The target was a BrnT family toxin from Pseudomonadota, the toxic partner in a bacterial toxin–antitoxin system, and the sequence used may represent a single domain of the protein.

Target sequence: MRDFEWSTALILEDDRFDYGECRYRAMGYIGNRLHVVVFTPRGDAVHVISFRKANKREVKNYDQETQS

The binding site was centred on a strand near the target's N-terminus and extended to neighbouring strands, loops and a helix near the C-terminus. The binder was a nanobody of 126 residues, numbered here sequentially along the chain rather than by an antibody convention.

Starting design: QVQLQESGGGLVAAGGSLRLSCAASGNTDSIRVVGWYRQAPGKERELVASIMFTFLANYADSVKGRFTISRDNAKNTVYLAMASLKPEDTAVYYCAAITRRLIRFPSDDESEYDYWGQGTQVTVSS

Predicted complex (target, then binder):
Amino acid sequence: MRDFEWSTALILEDDRFDYGECRYRAMGYIGNRLHVVVFTPRGDAVHVISFRKANKREVKNYDQETQS
Amino acid sequence: QVQLQESGGGLVAAGGSLRLSCAASGNTDSIRVVGWYRQAPGKERELVASIMFTFLANYADSVKGRFTISRDNAKNTVYLAMASLKPEDTAVYYCAAITRRLIRFPSDDESEYDYWGQGTQVTVSS
């Protein structure tokens, strides 16, 4: 997550949990590769829940949302 | 429904400092992004800084290194600390909020901001 490009990221608040802490899903680039980060904010930092390369479908969805 | 109230504007000499506050009330849990816009006479309104969470901030090139945006969730307040002020920073400063769940950050689209304050005047004398 060190070089994650927040400036072009898509961030979605995920409220699927009944209650408790909110989770967020961010799709953003590290270098030329799109990644998916699931995290929750805590104080001045993020608590990363999962972090992986985006799959093909996710890349297509990202391109569609950012071309508008 | 979200209400935003700016404060902290005023007259300051060039090189001086001011801190603007944007107090939020109402459904504050729905606020995802807070931005500060400014509009100088005869100019279009422009984004100065925006913040998501307490740590994800973006700045216009013209204010980088001089302005700092911060957010205090306990007080439901966002601050704009302005230092090394110049006469060209003179403007009405507006606080605005995005409440939708899907965010492109930083957003450069003024129309995505759903709620706006009434503005506070900042005047920088030479």
């Amino acid at each position: 997550m060190r070089d994650f490009e927040w400036s072009t990221a898509l961030i979605l608040e995920d409220d699927r949990f009944d209650y408790g802490e909110c989770r967020y899903r961010a799709m953003g680039y590290i270098g030329n590769r799109l990644h998916v980060v699931v995290f929750t904010p805590r104080g001045d930092a993020v608590h990363v829940i999962s972090f992986r390369k985006a799959n093909k479908r996710e890349v297509k969805n990202y391109d569609q949302e950012t071309q508008s | 429904q979200v209400q935003l109230q700016e404060s902290g504007g005023g007259l300051v000499a060039a090189g001086g400092s001011l801190r603007l506050s944007c107090a939020a009330s109402g459904n504050t849990d729905s606020i995802r992004v807070v931005g500060w816009y400014r509009q100088a006479p005869g100019k279009e309104r422009e984004l100065v800084a925006s913040i998501m969470f307490t740590f994800l901030a973006n700045y216009a090139d013209s204010v980088k290194g001089r302005f700092t945006i911060s957010r205090d969730n306990a007080k439901n307040t966002v601050y704009l600390a302005m230092a090394s002020l110049k006469p060209e920073d003179t403007a009405v400063y507006y606080c605005a909020a995005i409440t939708r769940r899907l965010i492109r950050f930083p957003s450069d689209d003024e129309s995505e901001y759903d709620y706006w304050g009434q503005g506070t005047q900042v005047t920088v004398s030479s």

All structures and binding outcomes described below were produced by computation, and none was measured experimentally.

In the starting model, CDR3 ran alongside the target's T8–E13 strand, with binder R101 and I103 forming main-chain hydrogen bonds to target E13 and I11, respectively. Binder L102 lay against target L12 and E65, R104 against L10, and P106 against S7. CDR2 covered the adjoining surface, placing M52 on target I11, F53 on Y24, F39 and P41, F55 on D44 and V46, and L56 on W6, while its T54 hydrogen-bonded to the backbone of target G43. From CDR1, R32 formed a salt bridge with target E13. Each step introduced one mutation into the baseline, meaning the best design found up to that point.

The first step, L56→Y in CDR2, ranked worse than the starting design. The leucine had rested against the indole ring of target W6, whereas the tyrosine variant could not be placed on the target with confidence. A larger, more rigid side chain may have been hard to accommodate there, and the baseline was left unchanged.

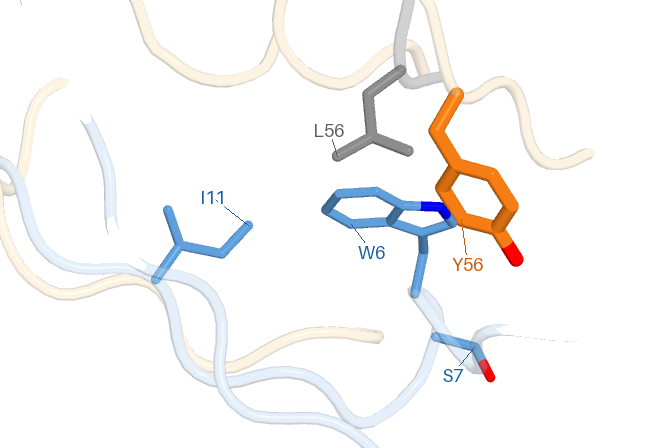
The L56→Y mutation near target W6, S7 and I11, with the old side chain in gray, the new one in orange and target residues in blue. Here and below, any dashes link polar atoms that lie close in one sampled model; the text goes by what most predictions agree on, which may be fewer bonds.

F53→M, also in CDR2, gave a poorer predicted binder and was discarded. The phenylalanine had occupied a hydrophobic patch formed by target Y24, F39 and P41, and with methionine the model found no reliable binding arrangement. Methionine is nonpolar but flexible, and it lacks the flat ring that probably suited these cyclic side chains.

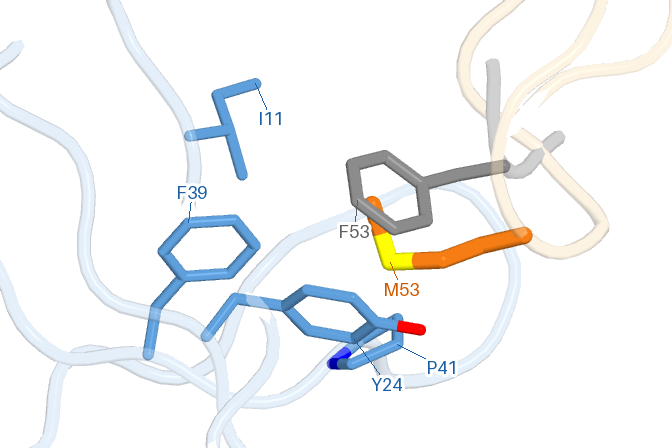
Binder F53→M shown with target I11, Y24, F39 and P41.

Predicted affinity decreased with L56→D. The nonpolar contact with target W6 gave way to a complex whose geometry was uncertain. Aspartate branches much as leucine does, but its charge is costly to shield from water, which plausibly made it a poor neighbour for the indole. The starting design remained the baseline.

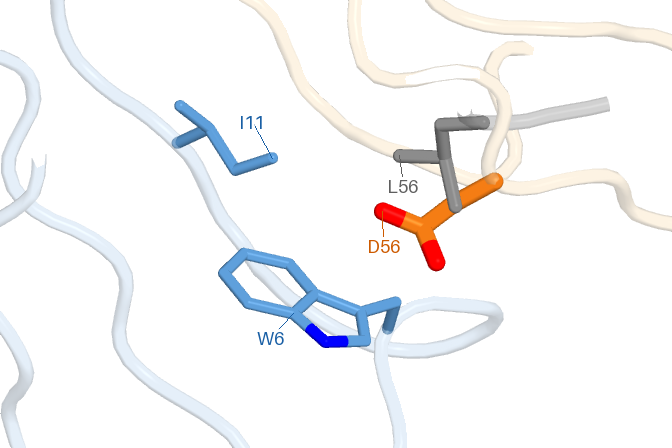
Position 56 of the binder, with L56→D beside target W6 and I11.

Removing that side chain altogether, by L56→G, was inferior by the score. Glycine offered nothing to cover target W6 and would also have loosened the loop, and again no dependable pose emerged. Since aromatic, charged and minimal replacements had all fared worse, the position appeared to favor a medium-sized aliphatic residue, and leucine was retained.

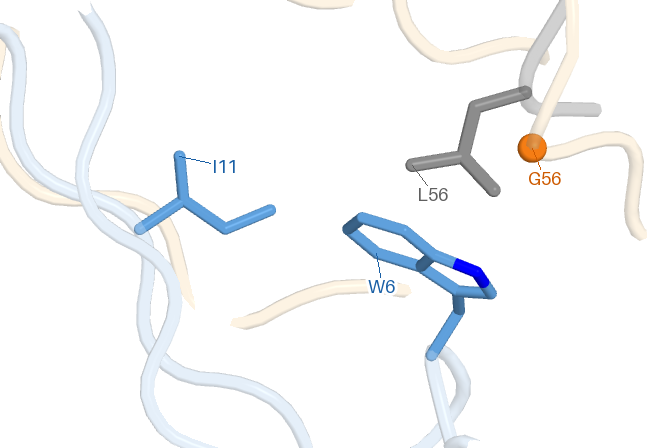
The L56→G mutation alongside target W6 and I11.

In CDR3, R101→K left the ranking essentially unchanged. Lysine preserved the main-chain pairing with target E13 but lost arginine's additional hydrogen bond to the E13 backbone, forming a salt bridge with target D15 instead. Elsewhere, binder R104 lost its contact with target L10. The gains and losses may have offset one another at this acidic end of the site, and the mutation was not adopted.

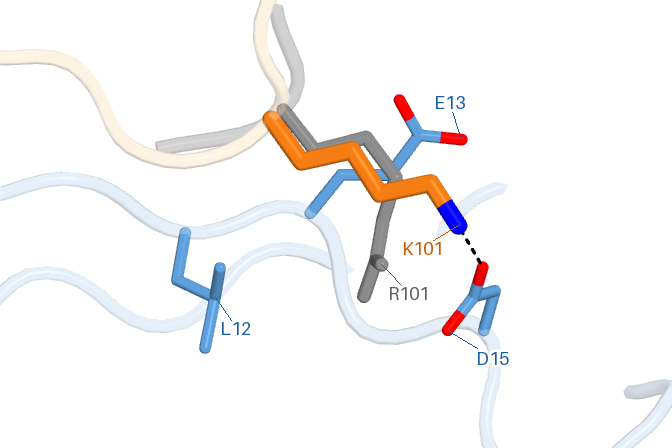
Binder R101→K with target L12, E13 and D15.

The next step, F53→Y, ranked below the baseline. Although the aromatic ring was conserved, the model no longer settled on a trustworthy complex, so the fate of the contacts with target Y24, F39 and P41 could not be followed. One possible explanation was that the patch had neither room nor a hydrogen-bonding partner for the added hydroxyl. Phenylalanine stayed in place.

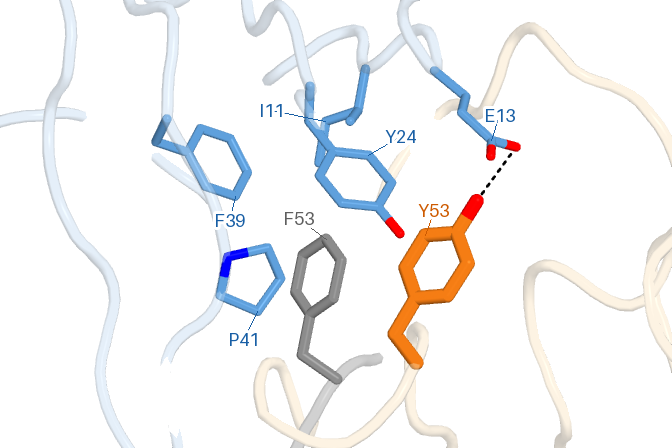
F53→Y in the binder, drawn with target I11, E13, Y24, F39 and P41.

With F53→I, predicted affinity fell and the baseline was kept. Phenylalanine had spanned target Y24, F39 and P41, but the isoleucine variant had no well-defined position on the target. Isoleucine is shorter and branches close to the backbone, so the result suggested that hydrophobicity alone was insufficient.

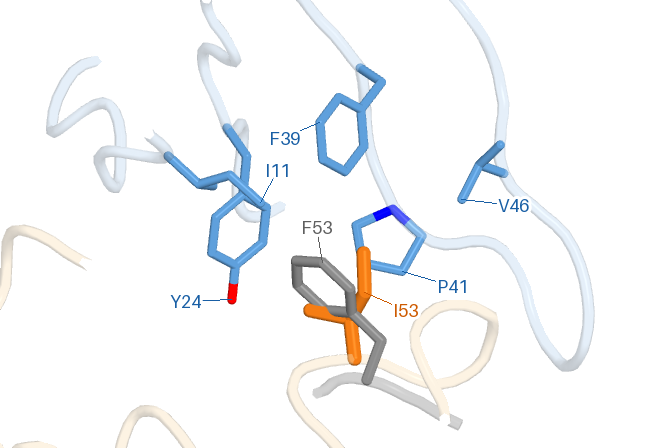
The F53→I mutation among target I11, Y24, F39, P41 and V46.

R32→K in CDR1 produced a better predicted binder. Lysine maintained the salt bridge that arginine had made with target E13 and also lay closely against that residue, while binder R101 gained a contact with target D15. The slimmer cationic group may have fitted more snugly beside the glutamate without sacrificing charge complementarity. This variant became the baseline.

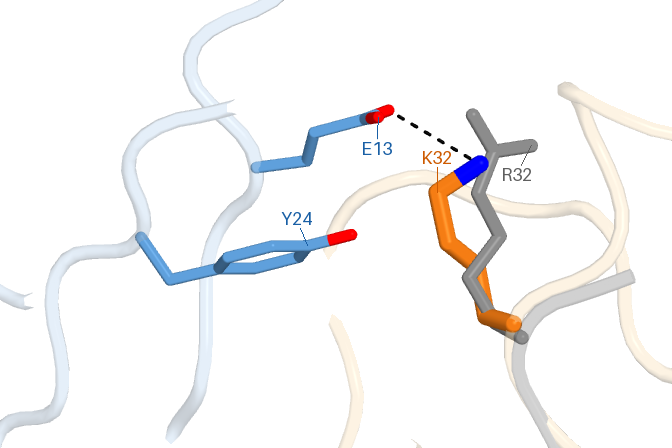
Binder R32→K next to target E13 and Y24.

On this background, F53→L ranked worse. Leucine still touched target Y24 and F39 but no longer reached P41, and the neighbouring binder residue T54 lost its hydrogen bond to the backbone of target G43. The full ring may therefore have helped to seat this part of CDR2 against the target's G43–D44 loop. The mutation was set aside.

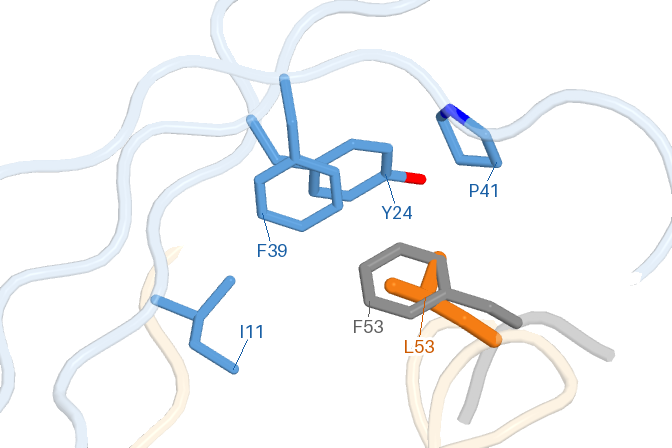
F53→L shown against target I11, Y24, F39 and P41.

R101→Y scored about level with the baseline. In that baseline, arginine contacted target L12, E13 and D15, with hydrogen bonds to the E13 backbone and a salt bridge to D15. Tyrosine stayed against E13 and D15 and hydrogen-bonded to the E13 backbone, but the salt bridge disappeared and the binder shifted on the target. The main-chain pairing with E13 passed to binder L102, and binder M52 and L56 gained contacts with target Y24 and I11, respectively. In exchange, the hydrogen bonds from binder T54 to target G43 and from I103 to I11 were lost, as was the contact of L102 with L12. A similar rank thus concealed a rearranged interface, and arginine was kept.

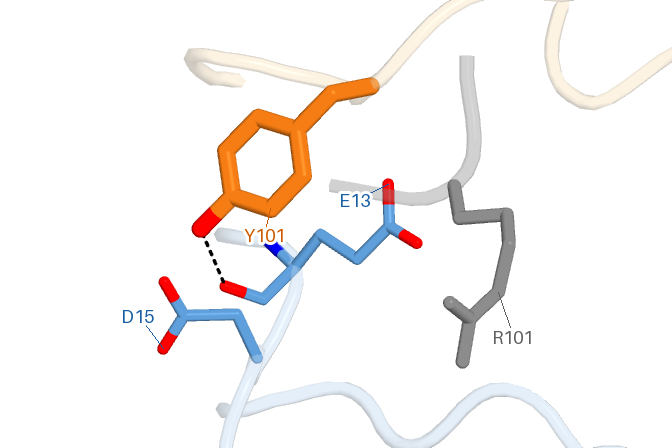
R101→Y near target E13 and D15, with the old binder superimposed on the new pose.

The R101→L variant was inferior by the score and was not carried forward. Only the main-chain pairing with target E13 survived at this position, and arginine's other interactions with L12, E13 and D15 were lost. Given that lysine and tyrosine had been tolerated, the position seemed to need a long side chain with a polar end, though not necessarily a positive charge.

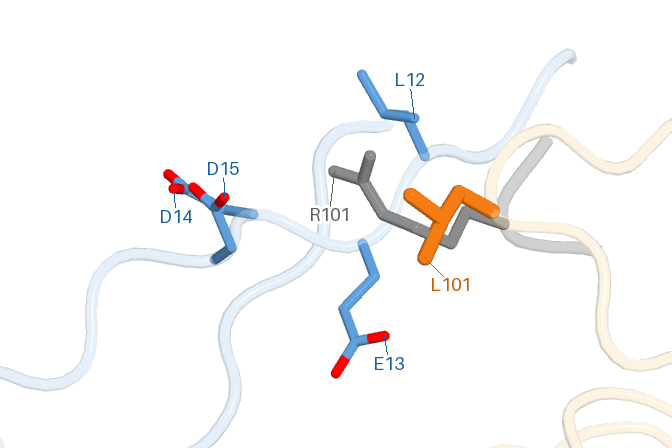
Binder R101→L beside target L12, E13, D14 and D15.

Further along CDR3, F105→W increased predicted affinity. Phenylalanine had only grazed target W6, S7 and A9, whereas tryptophan rested firmly against W6 and formed a main-chain hydrogen bond with A9. Binder T54 also gained a hydrogen bond to target D44 and L102 a contact with L10, although R101 lost its close contacts with L12 and D15. The larger ring probably bridged a gap to W6 and drew the loop closer to the target strand. The new baseline carried both R32→K and F105→W.

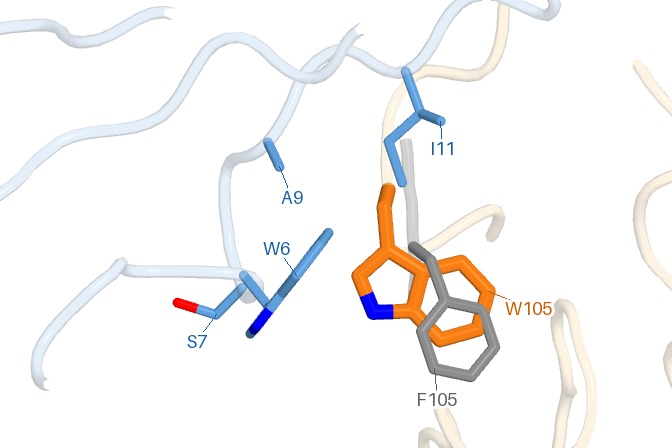
The F105→W mutation with target W6, S7, A9 and I11.

F53→I was then tried on this updated baseline, where it ranked far worse. This time a pose was obtained, and isoleucine contacted the same target residues as phenylalanine, namely Y24, F39 and P41. Binder F55 gained a contact with target W6, while T54 lost its hydrogen bond to D44 and R101 its close contact with E13. These modest changes did not readily explain so large a drop. Touching the same residues evidently did not guarantee an equivalent fit, and phenylalanine was again retained.

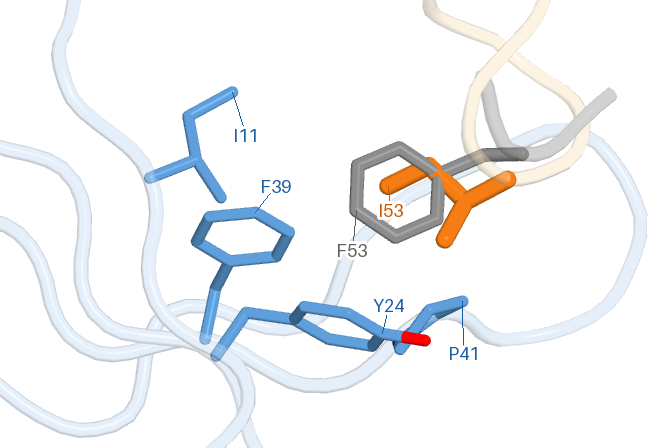
F53→I on the updated baseline, with target I11, Y24, F39 and P41.

R104→Y in CDR3 proved superior by the score. Arginine had made only glancing contact with target A9, L10, E65 and T66, while tyrosine settled against T8 on the strand and T66 on the helix. Binder W105 added a main-chain hydrogen bond with target T8, and F53 gained a contact with I11. A rigid ring may have filled the space between strand and helix better than a mobile charged chain, helping to extend the backbone pairing. The mutation joined the other two in the baseline.

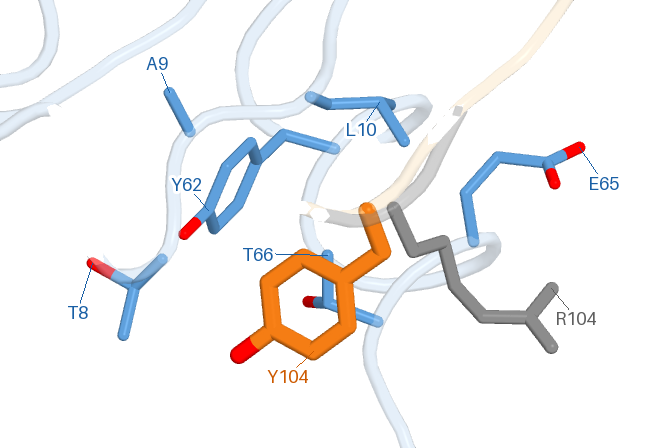
Binder R104→Y surrounded by target T8, A9, L10, Y62, E65 and T66.

D108→E, also in CDR3, made no appreciable difference to predicted affinity. Neither aspartate nor glutamate maintained contact with the target, so lengthening the side chain while keeping its charge presumably had little to act on. The baseline did not change.

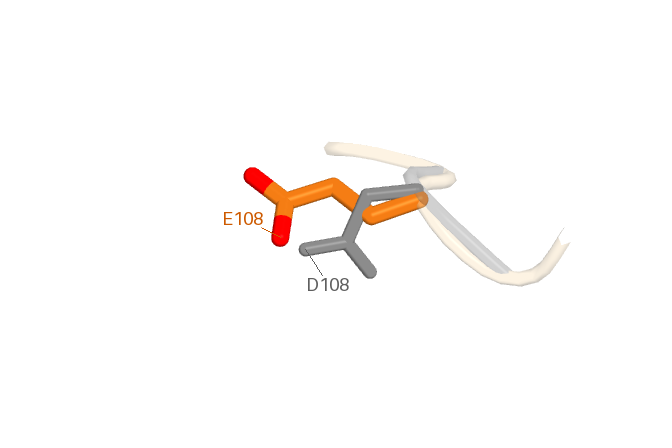
The D108→E mutation, with no target residue near enough to be drawn.

L102→I yielded a poorer predicted binder. Leucine had contacted target L10 and L12 on the strand as well as E65 on the helix, whereas isoleucine kept the strand contacts and lost E65. Because the two residues are isomers, the likely cause was shape, with branching nearer the backbone leaving less bulk directed towards the helix. Leucine was retained.

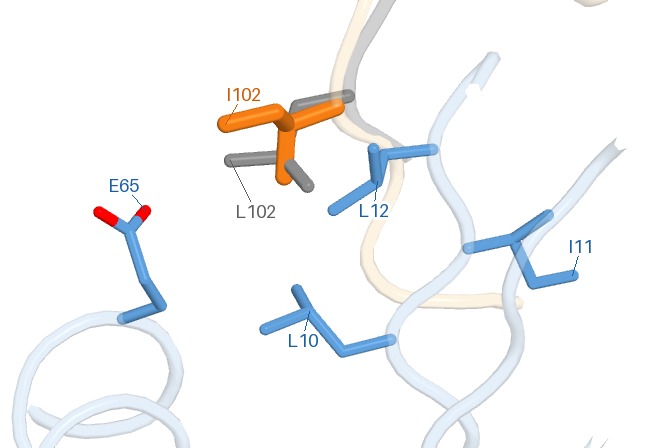
Binder L102→I with target L10, I11, L12 and E65.

The best design overall therefore combined R32→K, F105→W and R104→Y. It ranked far better than the starting design, and its interface was predicted with confidence.

Final design: QVQLQESGGGLVAAGGSLRLSCAASGNTDSIKVVGWYRQAPGKERELVASIMFTFLANYADSVKGRFTISRDNAKNTVYLAMASLKPEDTAVYYCAAITRRLIYWPSDDESEYDYWGQGTQVTVSS

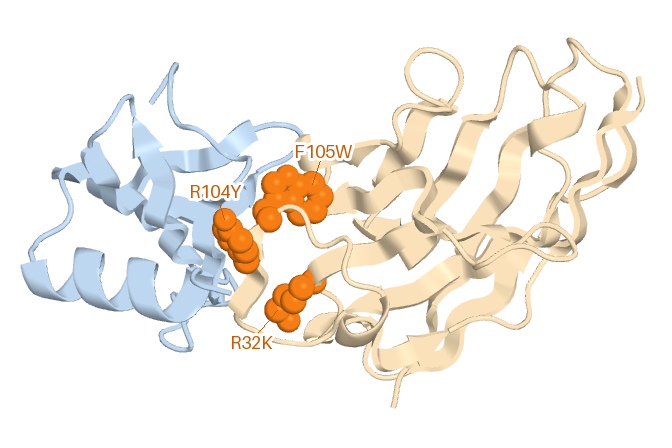
The complete final complex, with the target in pale blue, the binder in pale orange and the side chains that differ from the start as orange spheres.

Taken together, the predictions favored a binder whose CDR3 paired with the target's T8–E13 strand through the backbones of R101, I103 and W105. Along that loop, they favored tryptophan at 105 against target W6, tyrosine at 104 between T8 and T66, and leucine at 102 reaching from L10 and L12 to E65. At the acidic end of the site, lysine was preferred to arginine at binder position 32 opposite target E13. Position 101 accommodated long, polar-ended side chains, with arginine forming its own salt bridge to E13 in the final model.

In CDR2, the predictions favored phenylalanine at 53 on the patch of target I11, Y24, F39 and P41, and leucine at 56 against W6. Binder M52, T54, F55 and P106 also lay in the interface, but like I103 they were never varied, so their preferences remained unknown. The substitutions to avoid, by these predictions, were aliphatic residues, methionine or tyrosine at 53; tyrosine, aspartate or glycine at 56; leucine at 101; and isoleucine at 102.